Interviewer: What surface of the target does this antibody Fv cover?

Designer: A patch of helices and neighboring loops on the PTS HPr component (phosphorylation site) from Lachnospiraceae bacterium KH1T2. Every structure and outcome here is a computer prediction, not a measurement.

Interviewer: The target sequence is: MPQSVKVSLGNEKQIKDFLNINMKSDCEIDVVNGQSYVDGKSVIGLMTLNLYEPLEVYVIGNQNEVEEVKERYQNSNLLYTE

The starting Fv is: VH: QVQLVQSGAEVKKPGSSVKVSCKASGGSFIKDPASWVRQAPGQGLEWMGWISPVFDATNYAQKFQGRVIITADESSNTAYMELNSLKSEDTAVYYCAKRDNERQYPEDDRNVLALAIWGQGTMVTVSS VL: DIVLTQTPLSLPVSLGDQASISCRSSQSLVDSNGNTQLHWYLQKPGQSPKLLIYKVSNRASGVPDRFSGSGSGTDFTLKISRVEAEDLGVYFCSQTDPSLRTTFGAGTKLELK

Structure prediction before any mutation:
């Protein structure tokens, strides 16, 4: 069962980095926020999310691609800390 | 907490254009699109479109496609609505509005898309 | 675009009456995640619209419990259990689709007999 990561998108740079990382990956990116389900590669989908709260993100793909996406999230300071 | 303050009333002649501004204070348009809604005197509300500055995206109601241009200036935290080729039936109060995602909703009610924050409105009168 | 039809368009009442306003959508408002973005606004004379009910039945902050919303799919109702003078004005239903496009009903004017 894939584990989710929590992502915090507190400013414009983080939002754009998140979308760019997702769009360039072959992984499926599923973003869950409460009862909402959106494609992490969909601009319209991301705009419907409540970006003032941490997002649960499932990165689904082969192991190397998943770890690369998660590493890029970390390097872009997208991972929720608290 | 977030307030939307719009530019003042305008009187325009038919065939001209109007550009209404909407400045957000106490928050920003970064995370939430800005919408424009108008209301002719004694009439209902008409949604005109939205802009998402961070995603560089716009969406216009079909009725206004080709006549409306919605823009934003992130540095001034201001959204703009320009309506071209004005006619008398464009006489209306023009509102900007947005979601209020800074307010905490119960976890089961996340993903609230309602326009909860409205500007004071800008009266645009088109007359010869 | 989704069409919202409100009935009645004018609703004369006496203070203390119950009031019921209907909103019917041209298509189901249930999205692929099971959310229904059907909302109600009150606009008092000379004021901007104010959100009353979001997502069918949830009262916005500060809205008295005499207001209740219900419905599903295409048929929705706003009820006011005992009308007070501050409730007079025009009520709009509204929907937000998955592309953030919004439509409004034509409005229902709640006014004194």
């Amino acid at each position: 069962m894939p584990q989710s990561v929590k992502v915090s998108l507190g400013n414009e740079k983080q939002i754009k980095d998140f979308l760019n990382i997702n769009m360039k990956s072959d992984c499926e990116i599923d973003v869950v926020n409460g009862q909402s389900y959106v494609d992490g590669k969909s601009v319209i989908g991301l705009m419907t999310l409540n970006l003032y709260e941490p997002l649960e993100v499932y990165v689904i793909g082969n192991q190397n691609e998943v770890e690369e996406v998660k590493e890029r999230y970390q390097n872009s300071n997208l991972l929720y800390t608290e | 907490q977030v307030q939307l303050v719009q530019s003042g009333a305008e009187v325009k002649k038919p065939g001209s254009s109007v550009k209404v501004s909407c400045k957000a204070s106490g928050g920003s348009f970064i995370k939430d699109p800005a919408s424009w809604v108008r209301q002719a005197p004694g009439q209902g509300l008409e949604w005109m479109g939205w802009i998402s500055p961070v995603f560089d995206a716009t969406n216009y109601a079909q009725k206004f496609q080709g006549r409306v241009i919605i823009t934003a200036d992130e540095s001034s935290n201001t959204a703009y609505m320009e309506l071209n080729s004005l006619k008398s039936e464009d006489t209306a109060v023009y509102y900007c509005a947005k979601r209020d995602n800074e307010r905490q909703y119960p976890e089961d009610d996340r993903n609230v898309l309602a326009l909860a924050i409205w500007g004071q409105g800008t009266m645009v009168t088109v007359s010869s | 675009d989704i069409v919202l039809t409100q009935t009645p368009l004018s609703l004369p009442v006496s203070l203390g009456d119950q009031a019921s306003i209907s909103c019917r959508s041209s298509q189901s408002l249930v999205d692929s995640n099971g959310n229904t973005q059907l909302h109600w606004y009150l606009q008092k004379p000379g004021q901007s619209p104010k959100l009353l009910i979001y997502k069918v039945s949830n009262r916005a902050s500060g809205v008295p419990d005499r207001f209740s919303g219900s419905g599903s799919g295409t048929d929705f109702t706003l009820k006011i259990s005992r009308v007070e003078a501050e409730d007079l004005g025009v009520y709009f239903c509204s929907q937000t689709d998955p592309s953030l496009r919004t439509t409004f009903g034509a409005g229902t004017k709640l006014e004194l007999k």

H: and L: mark the heavy and light chains, each numbered sequentially; target residues carry no prefix.

H:Phe55 in CDR-H2 nestles against Ile15, Leu19, Val43, Leu46 and Met47, while L:Leu100 in CDR-L3 touches Met47. What's the likely effect of H:Phe55→Val/L:Leu100→Ala?

Designer: Likely a large loss in binding, with no reliable placement on the target. Both side chains shrink, probably leaving hydrophobic surface uncovered.

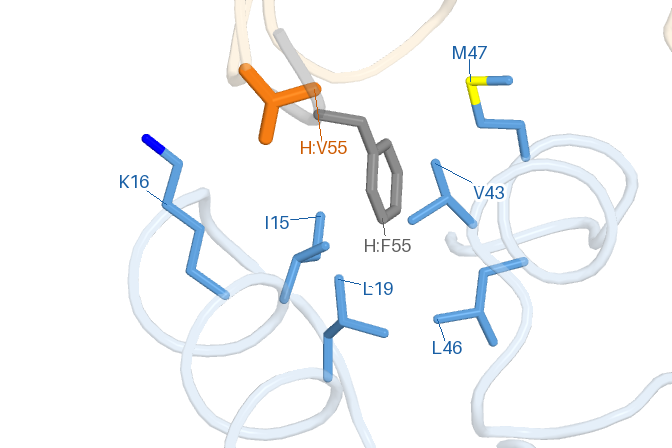
H:Phe55→Val near Ile15, Val43, Leu46 and Met47, with the old side chain gray, the new one orange and target residues blue. The close-ups each come from a single predicted structure, whose polar contacts are dashed; the text follows the consensus of the predictions, so the two can differ.

Interviewer: H:Arg99 in CDR-H3 hydrogen-bonds to the backbone of Met47 and Thr48, and L:Leu100 touches Met47. Assume H:Arg99→His/L:Leu100→Tyr were introduced. Is binding predicted to drop?

Designer: Yes, sharply, and no dependable complex emerges. Histidine probably cannot match arginine's reach, though the bulkier tyrosine may contribute.

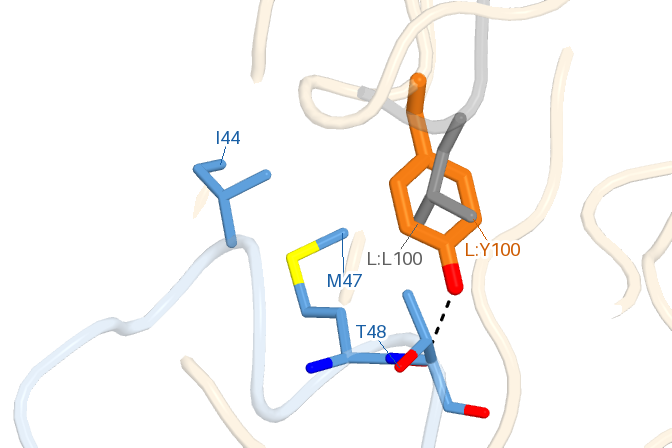
L:Leu100→Tyr near Ile44, Met47 and Thr48.

Interviewer: H:Arg103 in CDR-H3 has no lasting target contact. If the running best acquires H:Arg103→Glu, which direction would binding move?

Designer: Probably nowhere. The glutamate also stays clear of the target, which may explain why reversing the charge matters so little. H:Asp108 picks up Gln35.

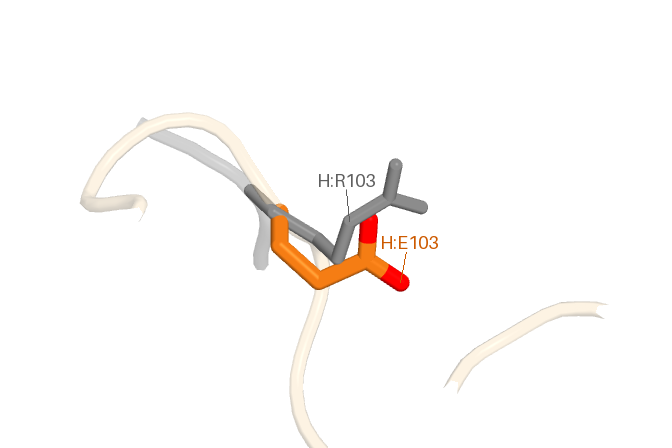
H:Arg103→Glu, with no target residue close enough to draw.

Interviewer: In the same loop, H:Asn101 rests on Tyr52 and H:Gln104 has no persistent contact. What's the likely effect of H:Asn101→Gln/H:Gln104→His?

Designer: Likely no real change. The new glutamine hydrogen-bonds with Leu49 and Asn50 and lies against Tyr52, while the histidine grazes Glu53. The added hydrogen bonds may merely replace bonds to water.

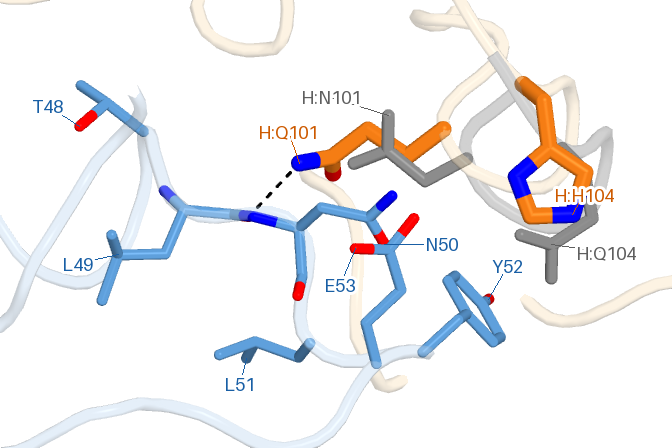
H:Asn101→Gln/H:Gln104→His near Leu49, Asn50, Tyr52 and Glu53.

Interviewer: H:Phe55 covers the hydrophobic cluster, and H:Arg110 in CDR-H3 forms a salt bridge with Glu53. With H:Phe55→Val/H:Arg110→His, is binding predicted to drop?

Designer: Yes, and the binder's placement becomes uncertain. Both valine variants lose ground, suggesting the cluster needs a larger side chain, but removing the salt bridge could also matter.

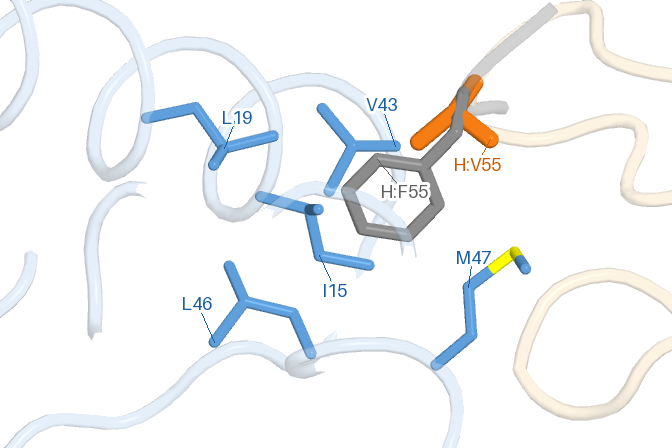
H:Phe55→Val near Ile15, Leu19, Val43, Leu46 and Met47.

Interviewer: H:Lys31 in CDR-H1 hydrogen-bonds to the backbone of Leu9 and Leu51 and lies against Gly10, Leu51 and Tyr52. Which way would H:Lys31→Leu move binding?

Designer: Upward, most likely, and this becomes the running best. Leucine gives up the hydrogen bonds but keeps all three packing partners, and H:Asn111 meets Asn33. This largely nonpolar spot probably suits a compact, uncharged side chain.

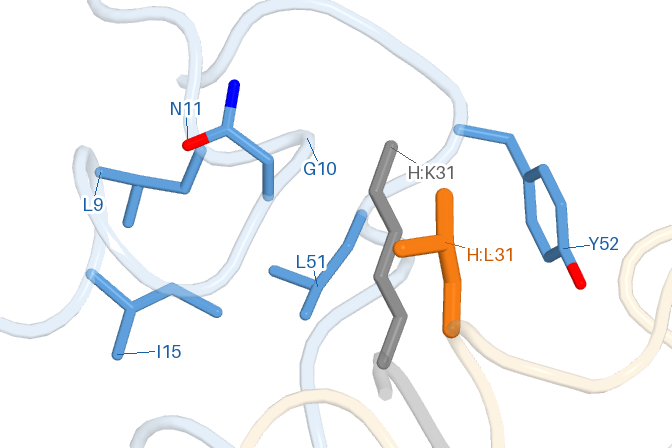
H:Lys31→Leu near Gly10, Leu51 and Tyr52.

Interviewer: H:Arg103 remains clear of the target, and L:Ser99 in CDR-L3 just brushes Ile44. What's the likely effect of H:Arg103→Glu/L:Ser99→Asp?

Designer: Likely a gain, and both are carried forward. The glutamate has no stable contact, the aspartate still only brushes Ile44, and L:Leu100 loses contact with Thr48, so the contacts don't explain it. H:Arg103→Glu alone was neutral, which points tentatively to the aspartate, though that was on an earlier design.

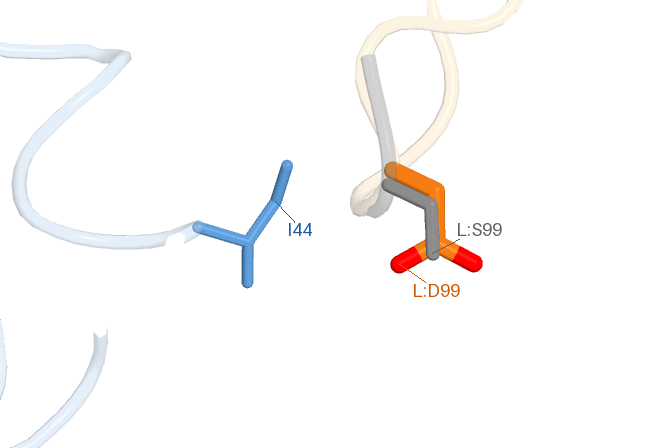
L:Ser99→Asp near Ile44.

Interviewer: H:Arg99 now bonds to the backbone of Met47 and Leu49 and lies against Thr48. H:Asn101 touches Asn50 and Tyr52, with a backbone hydrogen bond to Asn50. Assume H:Arg99→His/H:Asn101→Ile were introduced. Is binding predicted to drop?

Designer: Yes, steeply. Isoleucine settles against Leu49 and Asn50, but histidine makes no lasting contact. Losing arginine's hydrogen bonds is a plausible cause, though neither substitution is isolated.

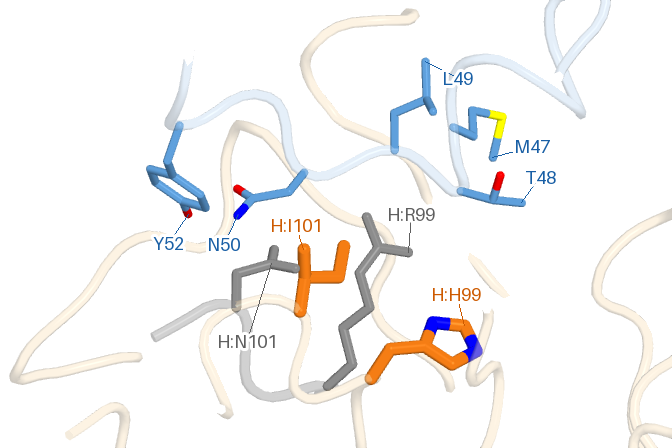
H:Arg99→His/H:Asn101→Ile near Met47, Thr48, Leu49, Asn50 and Tyr52.

Interviewer: H:Pro33 in CDR-H1 grazes Met47, and H:Asn101 sits against Asn50 and Tyr52. If the running best acquires H:Pro33→Ile/H:Asn101→Leu, which direction would binding move?

Designer: Upward, most likely, and both are kept. Isoleucine presses against Met47, and leucine against Asn50 and Tyr52. H:Ser28 now meets Tyr52, which also gains hydrogen bonds from the backbone of H:Phe29 and H:Ile30, while light-chain contacts with Ser36 disappear. Added nonpolar packing and a resettled CDR-H1 may both help.

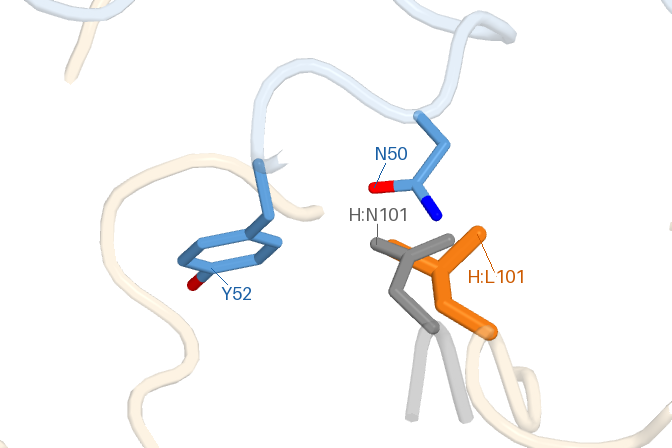
H:Asn101→Leu near Asn50 and Tyr52.

Interviewer: H:Phe29 and H:Leu31 both hydrogen-bond to Tyr52 through their backbones, and the leucine touches Gly10, Leu51 and Tyr52. What's the likely effect of H:Phe29→Ser/H:Leu31→Pro?

Designer: Likely a large loss. Neither new residue holds onto the target. Proline has no backbone NH to donate, and removing phenylalanine may unsettle the loop.

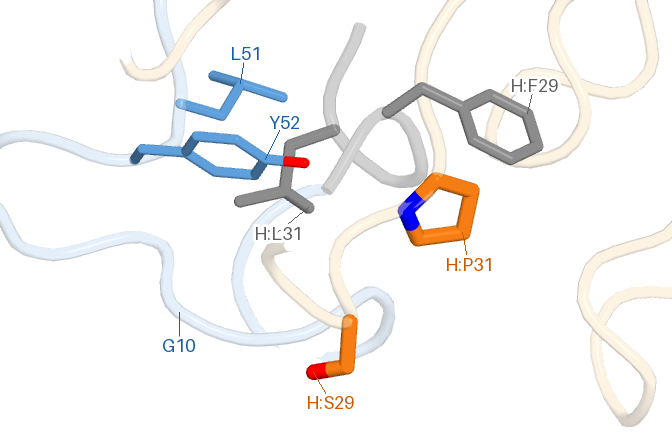
H:Phe29→Ser/H:Leu31→Pro near Gly10, Leu51 and Tyr52.

Interviewer: H:Trp50 in CDR-H2 lies against Ile44 and Met47. Assume H:Trp50→Asp were introduced. Is binding predicted to drop?

Designer: Yes, drastically, with no trustworthy binding arrangement. A small, charged side chain presumably cannot replace a broad ring against two hydrophobic residues.

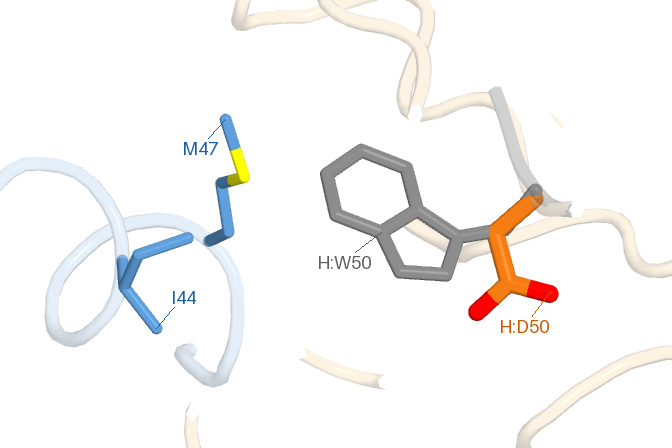
H:Trp50→Asp near Ile44 and Met47.

Interviewer: H:Ser52 in CDR-H2 touches Met47, and H:Leu101 touches Asn50 and Tyr52. Where would H:Ser52→Thr/H:Leu101→Asn take binding?

Designer: Far downward, most likely. Threonine still meets Met47, and asparagine touches Tyr52 and regains its backbone bond to Asn50, but H:Phe29 and H:Ile30 lose their bonds to Tyr52. Leucine may support that arrangement, or threonine's extra methyl may disturb it.

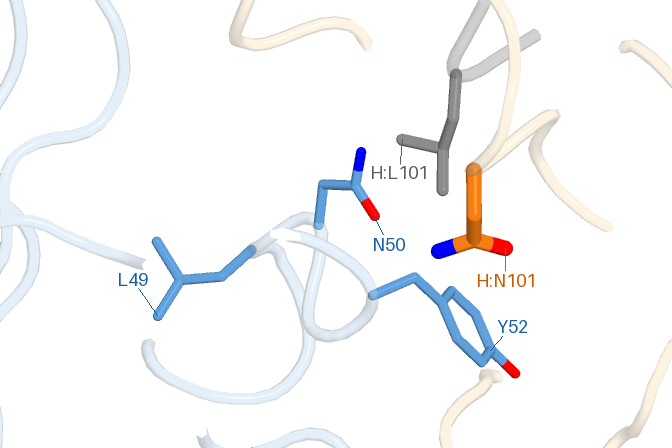
H:Leu101→Asn near Leu49, Asn50 and Tyr52.

Interviewer: H:Ser52 adjoins Met47, and H:Phe55 now covers Ile15, Val43, Leu46, Met47 and Leu51. What's the likely effect of H:Ser52→Asp/H:Phe55→Asp?

Designer: Likely a severe loss, with no convincing placement. Burying two negative charges against this greasy surface is probably costly.

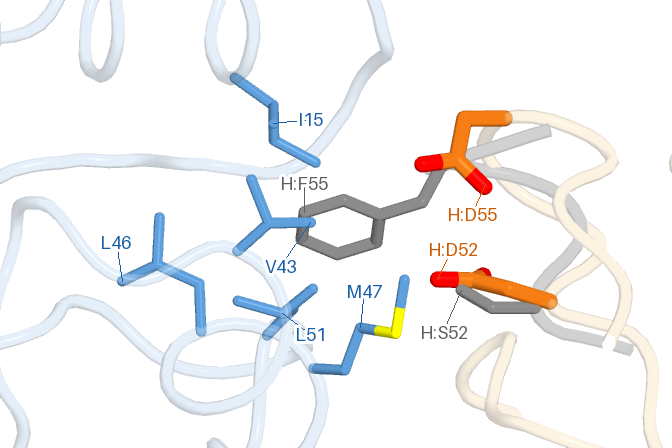
H:Ser52→Asp/H:Phe55→Asp near Ile15, Val43, Leu46, Met47 and Leu51.

Interviewer: H:Leu31 sits against Gly10, Leu51 and Tyr52, and its neighbor H:Asp32 grazes Tyr52. With H:Leu31→Tyr/H:Asp32→Arg, is binding predicted to drop?

Designer: Yes, by a lot. Arginine lies against Tyr52, but the new tyrosine finds no stable contact, and H:Ser28 loses Tyr52. The larger side chains may push the loop out of position.

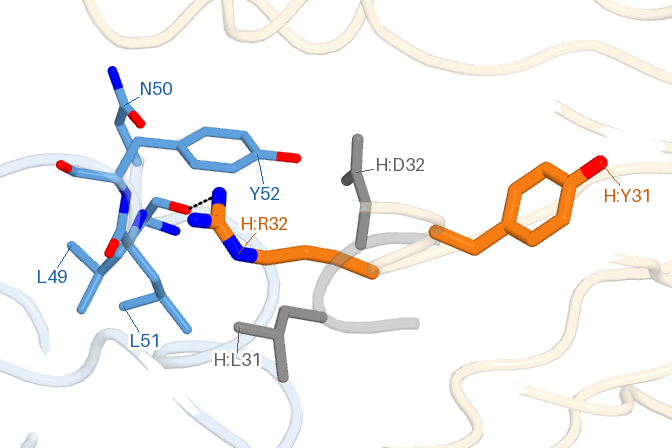
H:Leu31→Tyr/H:Asp32→Arg near Asn50, Leu51 and Tyr52.

Interviewer: H:Asp32 skims Tyr52, and H:Trp50 covers Ile44 and Met47. If the running best acquires H:Asp32→Ile/H:Trp50→Met, which direction would binding move?

Designer: Sharply downward, most likely. Isoleucine has no lasting contact, the new methionine only brushes Met47, and H:Phe29 and H:Ile30 release Tyr52. Hydrophobicity without tryptophan's breadth may be insufficient, though the isoleucine could share responsibility.

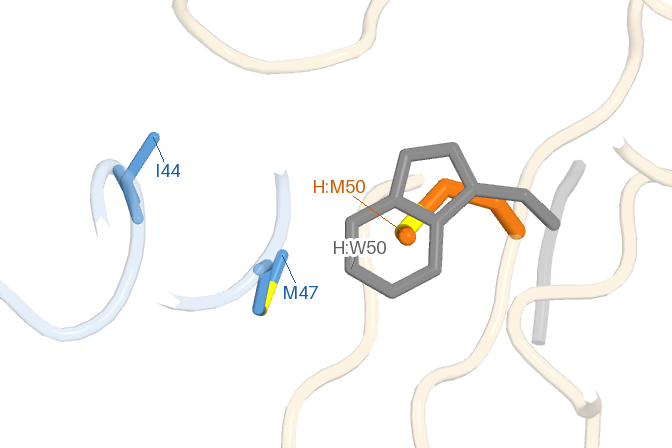
H:Trp50→Met near Ile44 and Met47.

Interviewer: H:Arg99 now hydrogen-bonds to the backbone of Met47, Thr48 and Leu49. What's the likely effect of H:Arg99→Ser?

Designer: Likely a large loss. Serine makes no persistent contact, and H:Ser28, H:Phe29 and H:Ile30 lose their hold on Tyr52, although H:Asp32 bonds to it. As with histidine, the likely problem is reach: arginine can donate several hydrogen bonds to the carbonyls at this helix's end.

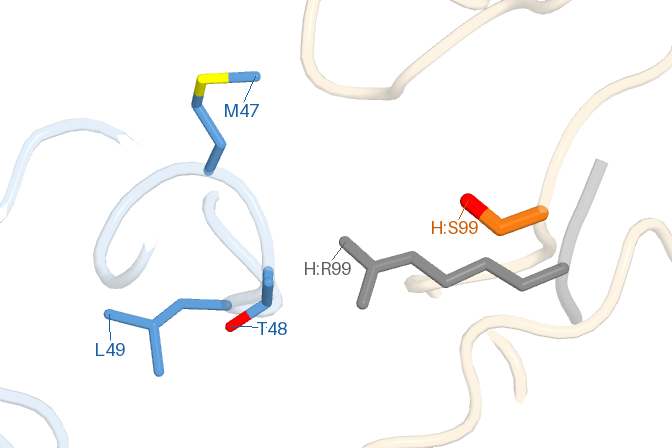
H:Arg99→Ser near Met47, Thr48 and Leu49.

Interviewer: Which design comes out best overall?

Designer: The one carrying H:Lys31→Leu/H:Pro33→Ile/H:Asn101→Leu/H:Arg103→Glu/L:Ser99→Asp. It is predicted to bind far better than the start, with a confidently modelled interface.

Its sequence is: VH: QVQLVQSGAEVKKPGSSVKVSCKASGGSFILDIASWVRQAPGQGLEWMGWISPVFDATNYAQKFQGRVIITADESSNTAYMELNSLKSEDTAVYYCAKRDLEEQYPEDDRNVLALAIWGQGTMVTVSS VL: DIVLTQTPLSLPVSLGDQASISCRSSQSLVDSNGNTQLHWYLQKPGQSPKLLIYKVSNRASGVPDRFSGSGSGTDFTLKISRVEAEDLGVYFCSQTDPDLRTTFGAGTKLELK

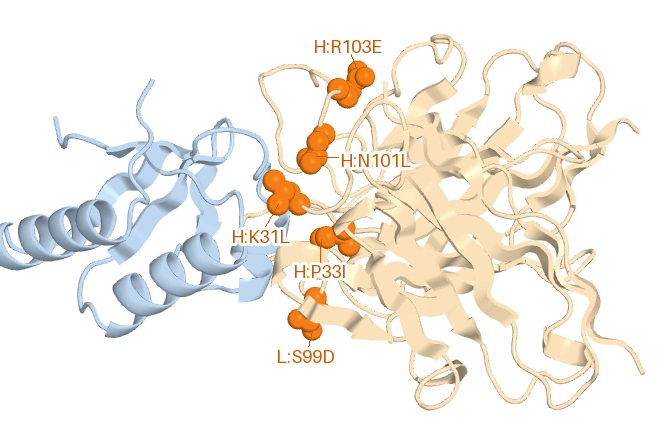
The final complex, with the target pale blue, the binder pale orange and side chains that differ from the start as orange spheres.

Interviewer: So what does this target want from a binder?

Designer: The predictions favor broad aromatic side chains on its hydrophobic helices: H:Trp50 over Ile44 and Met47, and, though never substituted alone, H:Phe55 in the cluster around Ile15, Val43 and Leu46. They favor H:Arg99 reaching the backbone of Met47, Thr48 and Leu49.

Around that core, they favor aliphatic side chains: H:Leu31 by Leu51 and Tyr52 and, as a pair, H:Ile33 on Met47 with H:Leu101 on Asn50 and Tyr52. The best design also keeps CDR-H1's backbone bonds to Tyr52 and H:Arg110's salt bridge with Glu53.

They disfavor shrinking the aromatics or the arginine at H:99, placing charge against the hydrophobic patch, and making changes that pull CDR-H1 away from Tyr52.